# Antibody variants against a DUF2809 domain-containing protein

The target is a DUF2809 domain-containing protein: MNRDPFLHLLLSRRWWTYSPRTATWIEHATHGFNLFEGAAWTVFAGLVLARFIRHRRSWIEVPYALAFFTFGLTDFREAYALDSWLIVLKAINLVALFGLRGYVIRRCYPESRLF

The starting antibody Fv, with heavy chain (HC) and light chain (LC) each numbered sequentially: VH: QVQLQESGAGLVKPSETLSLTCGVAGGSISGYLHSWIRQPPGKGLEWIGEIDPRGTTYYNPSLKSRVTISVDTSKSQFSLKLSSVTAADTAVYYCARGDVYYYYEDYELYWGQGTLVTVSS VL: DIQMTQSPSILSASVGDRVTITCRASQSVYFNFAWYQQKPGKAPTLVIYDVDQLASGVPSRFSGTESGTEFTLTISSLQPDDFATYYCQQLRGDDVTFGQGTKLEIK

Backbone model:
Amino acid sequence: MNRDPFLHLLLSRRWWTYSPRTATWIEHATHGFNLFEGAAWTVFAGLVLARFIRHRRSWIEVPYALAFFTFGLTDFREAYALDSWLIVLKAINLVALFGLRGYVIRRCYPESRLF
Amino acid sequence: QVQLQESGAGLVKPSETLSLTCGVAGGSISGYLHSWIRQPPGKGLEWIGEIDPRGTTYYNPSLKSRVTISVDTSKSQFSLKLSSVTAADTAVYYCARGDVYYYYEDYELYWGQGTLVTVSS
Amino acid sequence: DIQMTQSPSILSASVGDRVTITCRASQSVYFNFAWYQQKPGKAPTLVIYDVDQLASGVPSRFSGTESGTEFTLTISSLQPDDFATYYCQQLRGDDVTFGQGTKLEIK
Repeated sequence: MNRDPFLHLLLSRRWWTYSPRTATWIEHATHGFNLFEGAAWTVFAGLVLARFIRHRRSWIEVPYALAFFTFGLTDFREAYALDSWLIVLKAINLVALFGLRGYVIRRCYPESRLF
Repeated sequence: QVQLQESGAGLVKPSETLSLTCGVAGGSISGYLHSWIRQPPGKGLEWIGEIDPRGTTYYNPSLKSRVTISVDTSKSQFSLKLSSVTAADTAVYYCARGDVYYYYEDYELYWGQGTLVTVSS
Repeated sequence: DIQMTQSPSILSASVGDRVTITCRASQSVYFNFAWYQQKPGKAPTLVIYDVDQLASGVPSRFSGTESGTEFTLTISSLQPDDFATYYCQQLRGDDVTFGQGTKLEIK
């Protein structure tokens, strides 16, 4: 019945929905870009996993690959709708990626530049 | 706050053109999606068509040969013309205005009160 | 064209009941889906847009969910004001289509 306006803004507000019937060219481009980004993150997840399978330097490489994959899933979801909870989830996922990247590069692959 | 009001003849003879106008008061007409929906007495809702902010029209395939929707921004009105009417076109006709973009506000959709148009000799 | 099949056609329920109304789309509509309420002699009013977003002024006892191409409107505790006819709507395709309607009436 009563909704906290701050919780609604943080968790349940839908900022954008892709509507192909009435979409502007910018909205079509946004849709396609999110699909492309989702695919790219999924490819990086595969590359990280393949590197782990070949070299087996740390178990932490598995959560790292998973973090790429889940970030890709958030992009695929964003291609159709953007919610406040999705923004929060993407932010958390990105923090995890940076933390895991730092560990993986320092401890497993110190010469890696990208991931 | 935003109010929509349908106007036009409530009785139309067969084979003539049904013509309705929807006036928009208390808000802008530009930048919105403007729709017409009808409801035959005792039956469900049927979408007739709509016009977007760019002027692109979309029509129900079963009606599109007979339908024209237009906007007159200077009069804050949009209109419906349905040609070659028959008794099957007897219905309550509603106009509606909907948001196309709602990035910072909740989605809003306004309906007129509806006007009965009877097709009879 | 995307066809919307709504069920049941008539639903009898008592105040306080939890009720569900279902709408099935013939193909994916993603988030381009809405629920409307209509009382006799009145224009329809928006209840849910974008599958699960409550329209302004709609009580929180209303909710919408999706599973694949099946959409559900739920009223968690039915109130006297909720007896009306409900319509689903898809806005994905080049045309807009409504379900046939569900009349929610007092048992």

All structures and binding outcomes here are computed predictions, not measurements.

Mutant 1. HC Y102K/Y103P changes two CDR-H3 tyrosines. HC Tyr102 grazes target Thr17, while HC Tyr103 packs against target Trp16 and hydrogen-bonds to Glu27 and, through its own backbone, Arg13. The pair is predicted to strengthen binding and becomes the template, the running best on which later mutants are built. The lysine only brushes target Trp15, the proline skims Arg13 and Trp15, and HC Tyr101 leaves target Thr24. These thinner contacts do not explain the gain.

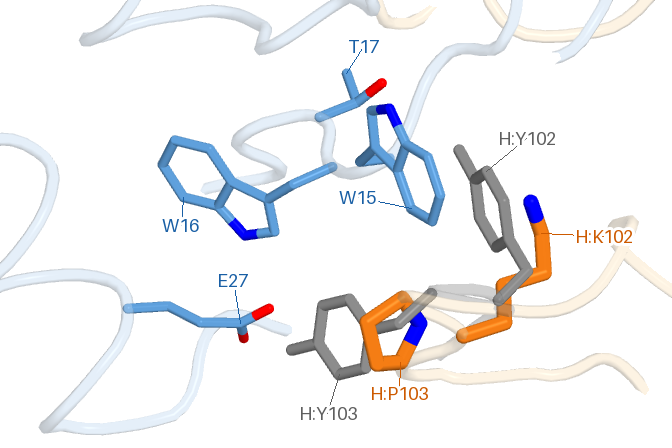
HC Y102K/Y103P, with old side chains in gray, new ones in orange, and target Trp15, Trp16, Thr17 and Glu27 in blue. Throughout, dashed lines are the polar contacts of just the one model drawn; the description keeps to bonds found in a majority of the models.

Mutant 2. LC L91G removes a CDR-L3 side chain that lightly touches target Arg21. The mutant ranks lower and is dropped. No reliable pose emerges, but glycine may leave the loop too flexible in this template.

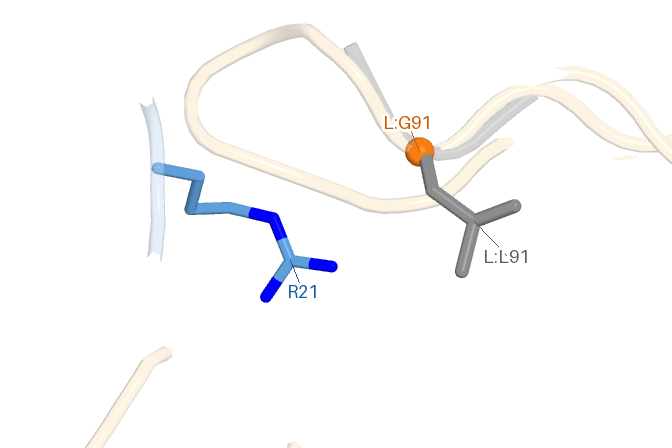
LC L91G beside target Arg21.

Mutant 3. HC Y101H/K102Y replaces CDR-H3 residues in faint contact with target Glu27 and Trp15, respectively. This is predicted to be helpful, and both mutations carry forward. The histidine packs against target Glu27 and hydrogen-bonds to it, while the restored tyrosine lies against Arg14, Trp15 and Trp16. Either the polar pairing or the aromatic packing could account for the improvement.

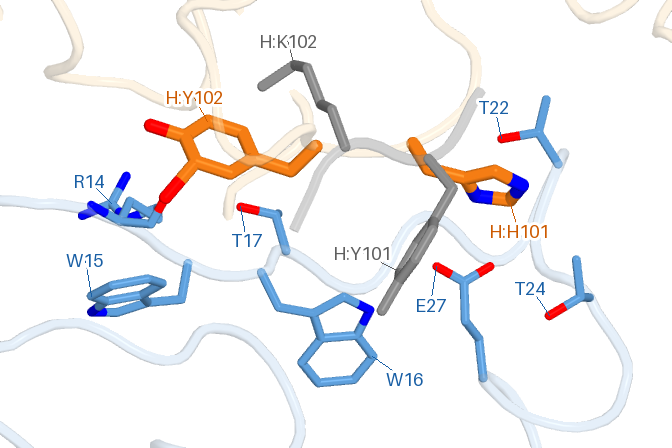
HC Y101H/K102Y with target Arg14, Trp15, Trp16 and Glu27.

Mutant 4. HC Y102E/LC V96Y alters that tyrosine on target Arg14, Trp15 and Trp16, plus a CDR-L3 valine at the fringe of target Arg21. Predicted binding weakens sharply, so the template stands. The complex cannot be modeled with confidence. Glutamate may be a poor partner for the tryptophans, or the new tyrosine may crowd CDR-L3.

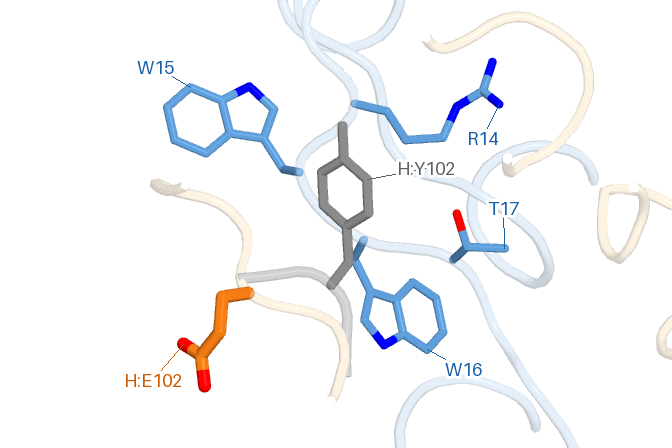
HC Y102E with target Arg14 through Thr17.

Mutant 5. LC D50Y replaces a CDR-L2 aspartate that packs and hydrogen-bonds with target Thr17 while its backbone bonds to target Arg14. The mutation is predicted to be very harmful and is rejected. There is no dependable pose, but a large ring probably cannot fit where the short polar side chain sits.

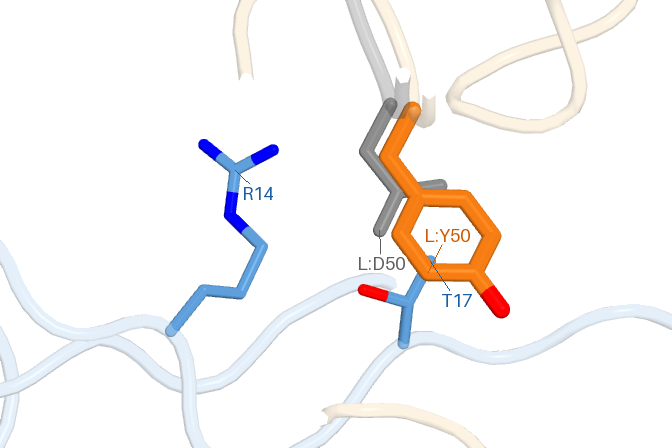
LC D50Y with target Arg14 and Thr17.

Mutant 6. HC V100G/LC R92Y changes a CDR-H3 valine grazing target Thr22 and a CDR-L3 arginine resting on target Pro20. It ranks about level with the template, which stays. Both contacts persist, suggesting that the proline accepts either neighbor. Elsewhere, LC contacts with target Ser19 and Arg21 appear, perhaps offsetting HC contacts lost at Arg21 and Trp15.

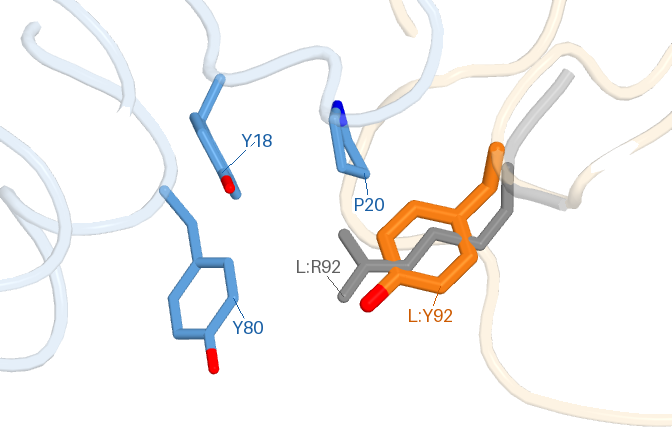
LC R92Y with target Tyr18, Pro20 and Tyr80.

Mutant 7. HC D52N neutralizes a CDR-H2 aspartate with no steady target contact. It is predicted to boost binding and joins the template. The asparagine hydrogen-bonds to the backbone of target Arg21, plausibly because its amide can donate a bond that aspartate cannot. The LC Leu91 backbone also bonds to that arginine, and HC Asp106 gains a salt bridge to target Arg13.

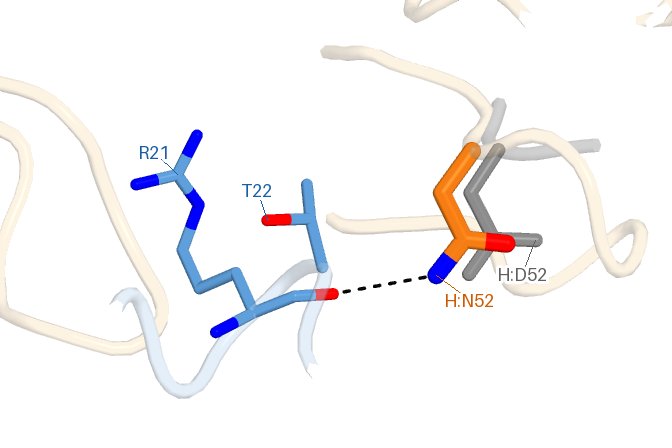
HC D52N with target Arg21 and Thr22.

Mutant 8. LC F31Q/D52Y replaces a CDR-L1 phenylalanine nestled among target Arg14, Arg77, Tyr80 and Ala81, and a CDR-L2 aspartate salt-bridged to Arg14. The mutant ranks far lower and is discarded. It has no trustworthy pose, and losing either the aromatic packing or the charge pair could be responsible.

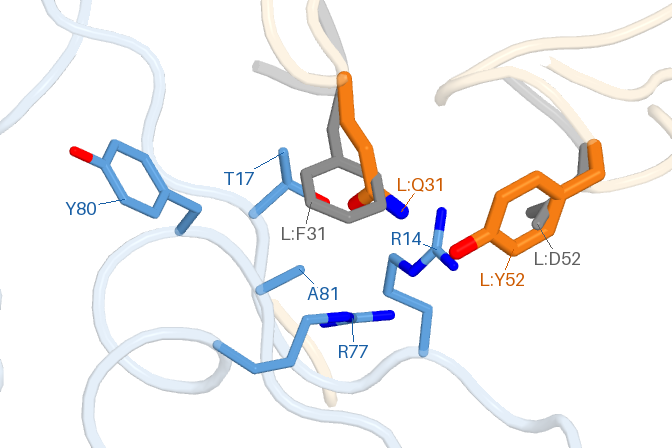
LC F31Q/D52Y laid onto the template's pose, with target Arg14, Arg77, Tyr80 and Ala81.

Mutant 9. HC D106S/LC L91R changes the CDR-H3 aspartate paired with target Arg13 and the leucine whose backbone bonds to target Arg21. The combination is predicted to diminish binding and is not kept. The pose shifts and the salt bridge disappears, though the backbone bond survives. A bulky positive side chain near target Arg21 may be unwelcome, but neither mutation is tested alone.

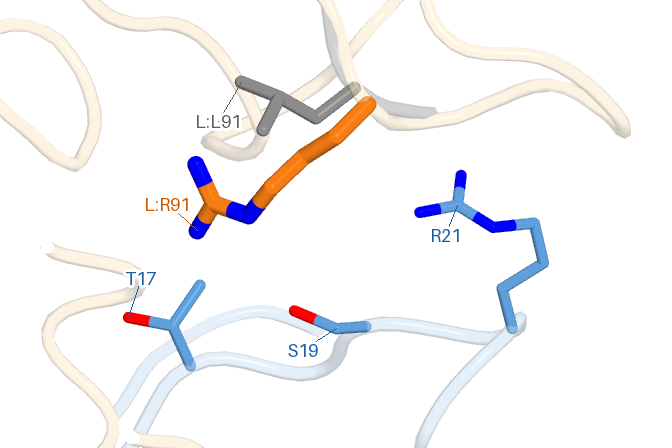
LC L91R with target Thr17, Ser19 and Arg21.

Mutant 10. LC Q53N shortens a CDR-L2 glutamine lying against target Arg14. Predicted binding hardly moves, and the template is unchanged. Asparagine only just reaches the arginine, so the glutamine's packing seems to contribute little.

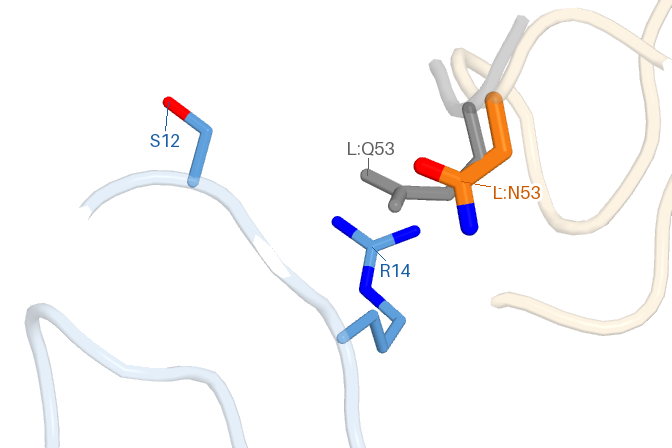
LC Q53N with target Ser12 and Arg14.

Mutant 11. HC Y58F takes the hydroxyl off a CDR-H2 tyrosine packed against target Arg21. The mutation is predicted to be harmless but is not adopted. The ring keeps its contact, while HC Asp106 loses its bridge to target Arg13. Both hydroxyl and bridge appear dispensable.

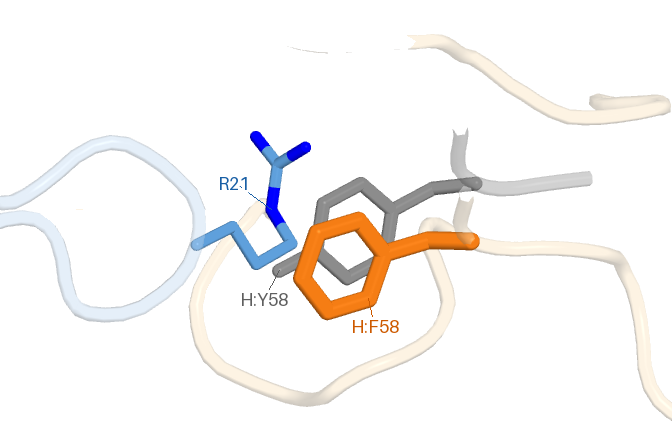
HC Y58F beside target Arg21.

Mutant 12. HC N52D/LC D52Y reverts the asparagine bonded to the target Arg21 backbone and replaces the aspartate paired with target Arg14. It ranks far below the template, which is retained. Both interactions vanish, the tyrosine merely brushes Arg14, and HC Arg54, Tyr58 and Asp106 lose contacts too. Undoing mutant 7 probably explains part of the drop, and the missing LC charge may deepen it.

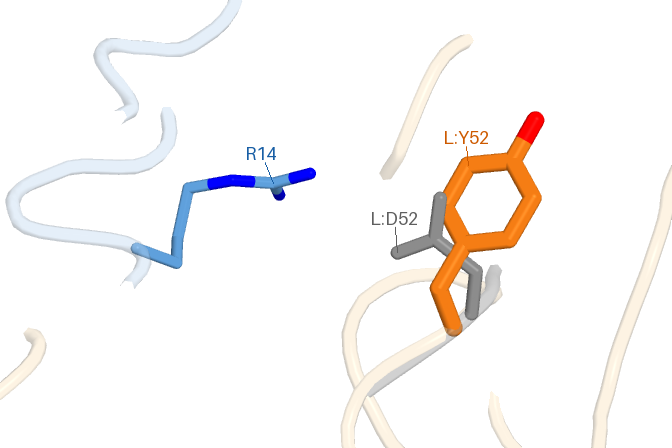
LC D52Y beside target Arg14.

Mutant 13. HC L33F/D106E enlarges a CDR-H1 leucine on target Thr22 and the aspartate bridging to target Arg13. The pair is predicted to weaken binding and is set aside. Phenylalanine still meets the threonine, but glutamate finds no steady partner. HC Val100 loses target Thr22 and LC Leu91 its bond to target Arg21, although LC Phe31 gains target Thr17. The larger ring may be displacing its neighbors.

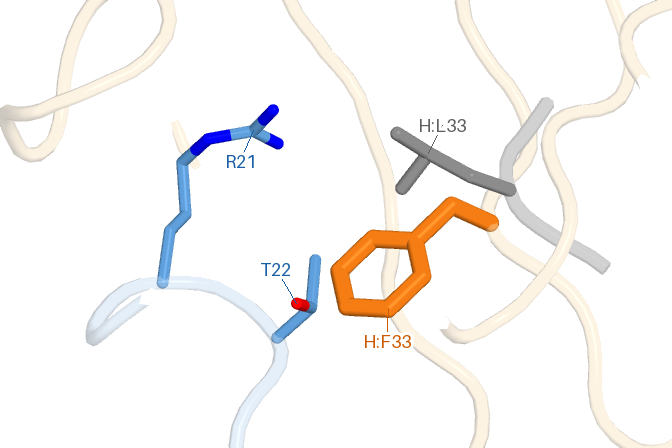
HC L33F with target Arg21 and Thr22.

Mutant 14. HC Y58M/LC R92Y swaps the residues resting on target Arg21 and Pro20, respectively. The ranking is essentially unchanged, so the template remains. Both replacements keep those contacts, suggesting that packing matters more here than residue identity. LC Leu91 and Val96 close in on target Arg21, while HC Val100 and Asp106 lose contacts.

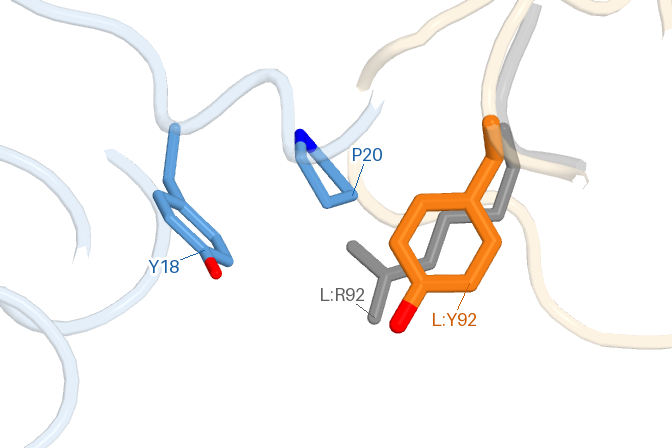
LC R92Y with target Tyr18 and Pro20.

Mutant 15. LC D52S/G93D changes the acidic partner of target Arg14 and a CDR-L3 glycine skimming target Arg21. This is predicted to be harmful and goes no further. Serine scarcely reaches Arg14, the new aspartate only grazes target Pro20 and Arg21, and packing around those two rearranges. The lost salt bridge is a likely cause, though replacing glycine could also strain the loop.

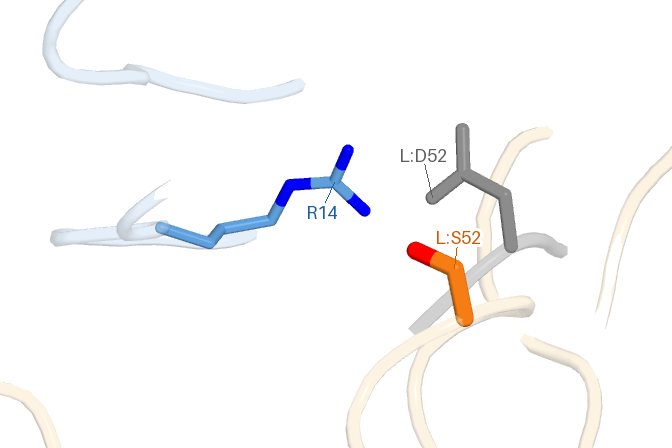
LC D52S beside target Arg14.

Mutant 16. LC F31Y/D94G adds a hydroxyl to the ring among target Arg14, Arg77, Tyr80 and Ala81, and removes a CDR-L3 aspartate lightly touching target Arg21. It is predicted to diminish binding greatly, leaving the template in place. No convincing pose is found. The hydroxyl may not fit a snug site, or glycine may loosen CDR-L3.

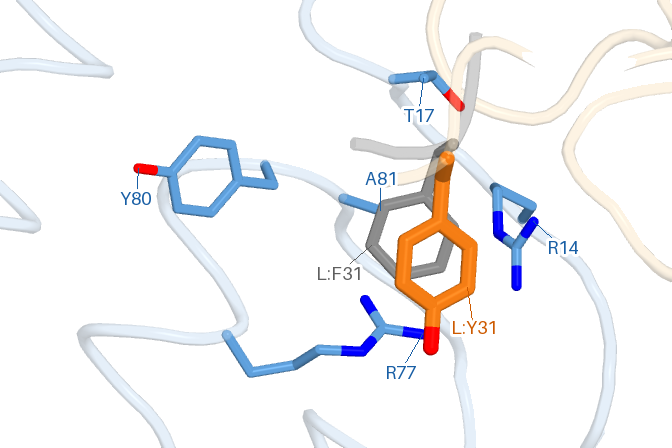
LC F31Y laid onto the template's pose, with target Arg14, Arg77, Tyr80 and Ala81.

Mutant 17. LC Q53R/L91G replaces the glutamine against target Arg14 and the leucine whose backbone bonds to target Arg21. The mutant ranks higher and becomes the template. The new arginine hydrogen-bonds to the target Ser12 backbone and packs against Arg14 despite their like charges, while glycine preserves the Arg21 bond. Contacts from HC Asp106, LC Asn32 and LC Arg92 are lost. Since L91G alone ranks lower in mutant 2, the arginine is the likelier source of the gain, although the templates differ.

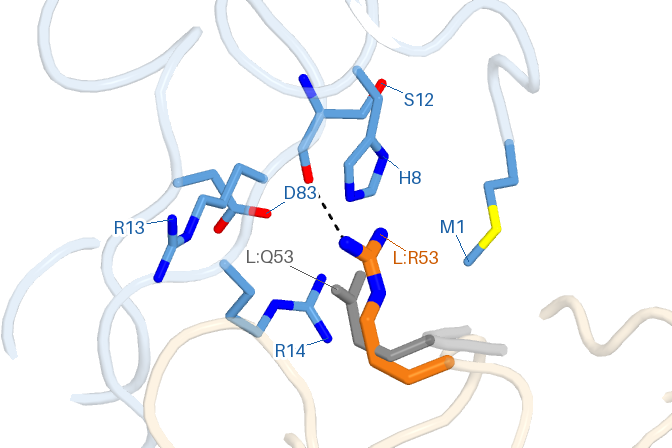
LC Q53R with target Ser12, Arg13, Arg14 and Asp83.

Mutant 17 is the best design overall, carrying HC D52N/Y101H/Y103P and LC Q53R/L91G. It ranks far above the start, with moderate confidence in its predicted interface.

Its sequence: VH: QVQLQESGAGLVKPSETLSLTCGVAGGSISGYLHSWIRQPPGKGLEWIGEINPRGTTYYNPSLKSRVTISVDTSKSQFSLKLSSVTAADTAVYYCARGDVHYPYEDYELYWGQGTLVTVSS VL: DIQMTQSPSILSASVGDRVTITCRASQSVYFNFAWYQQKPGKAPTLVIYDVDRLASGVPSRFSGTESGTEFTLTISSLQPDDFATYYCQQGRGDDVTFGQGTKLEIK

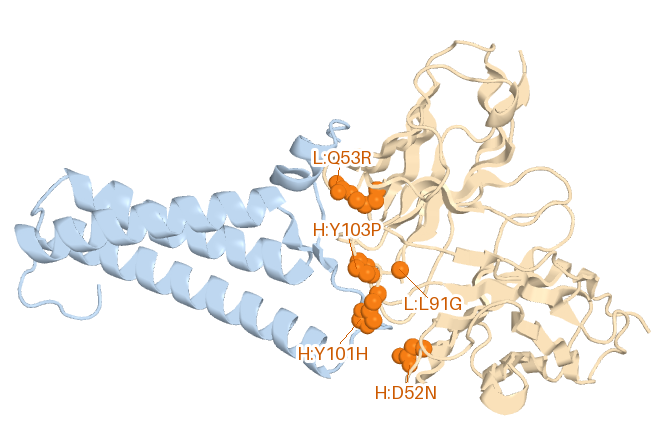
The final complex, with the target in pale blue, the binder in pale orange and side chains that differ from the start as orange spheres.

The predictions favor a binder built around target Arg14 and Arg21. Near Arg14, they favor phenylalanine at LC 31 for aromatic packing, a compact aspartate at LC 50 for target Thr17, and an acid at LC 52 for the salt bridge. A long hydrogen-bond donor such as arginine seems to suit LC 53. At Arg21, HC Glu50 supplies the opposite charge, the HC Asn52 amide reaches the target backbone, and LC Gly91 and Gly93 bond through their own backbones.

Around these, HC Leu33 and Val100 pack against target Thr22, HC Arg54 bonds to the adjoining backbone, and HC Glu105 engages target His8, Arg13 and Arg14. HC 58 and LC 92 tolerate other side chains that preserve packing. The predictions disfavor a bulky ring at LC 50 and aspartate at HC 52. On the less direct evidence of paired mutations, they also argue against altering LC Phe31, removing the LC Asp52 charge, or placing an acid at HC 102.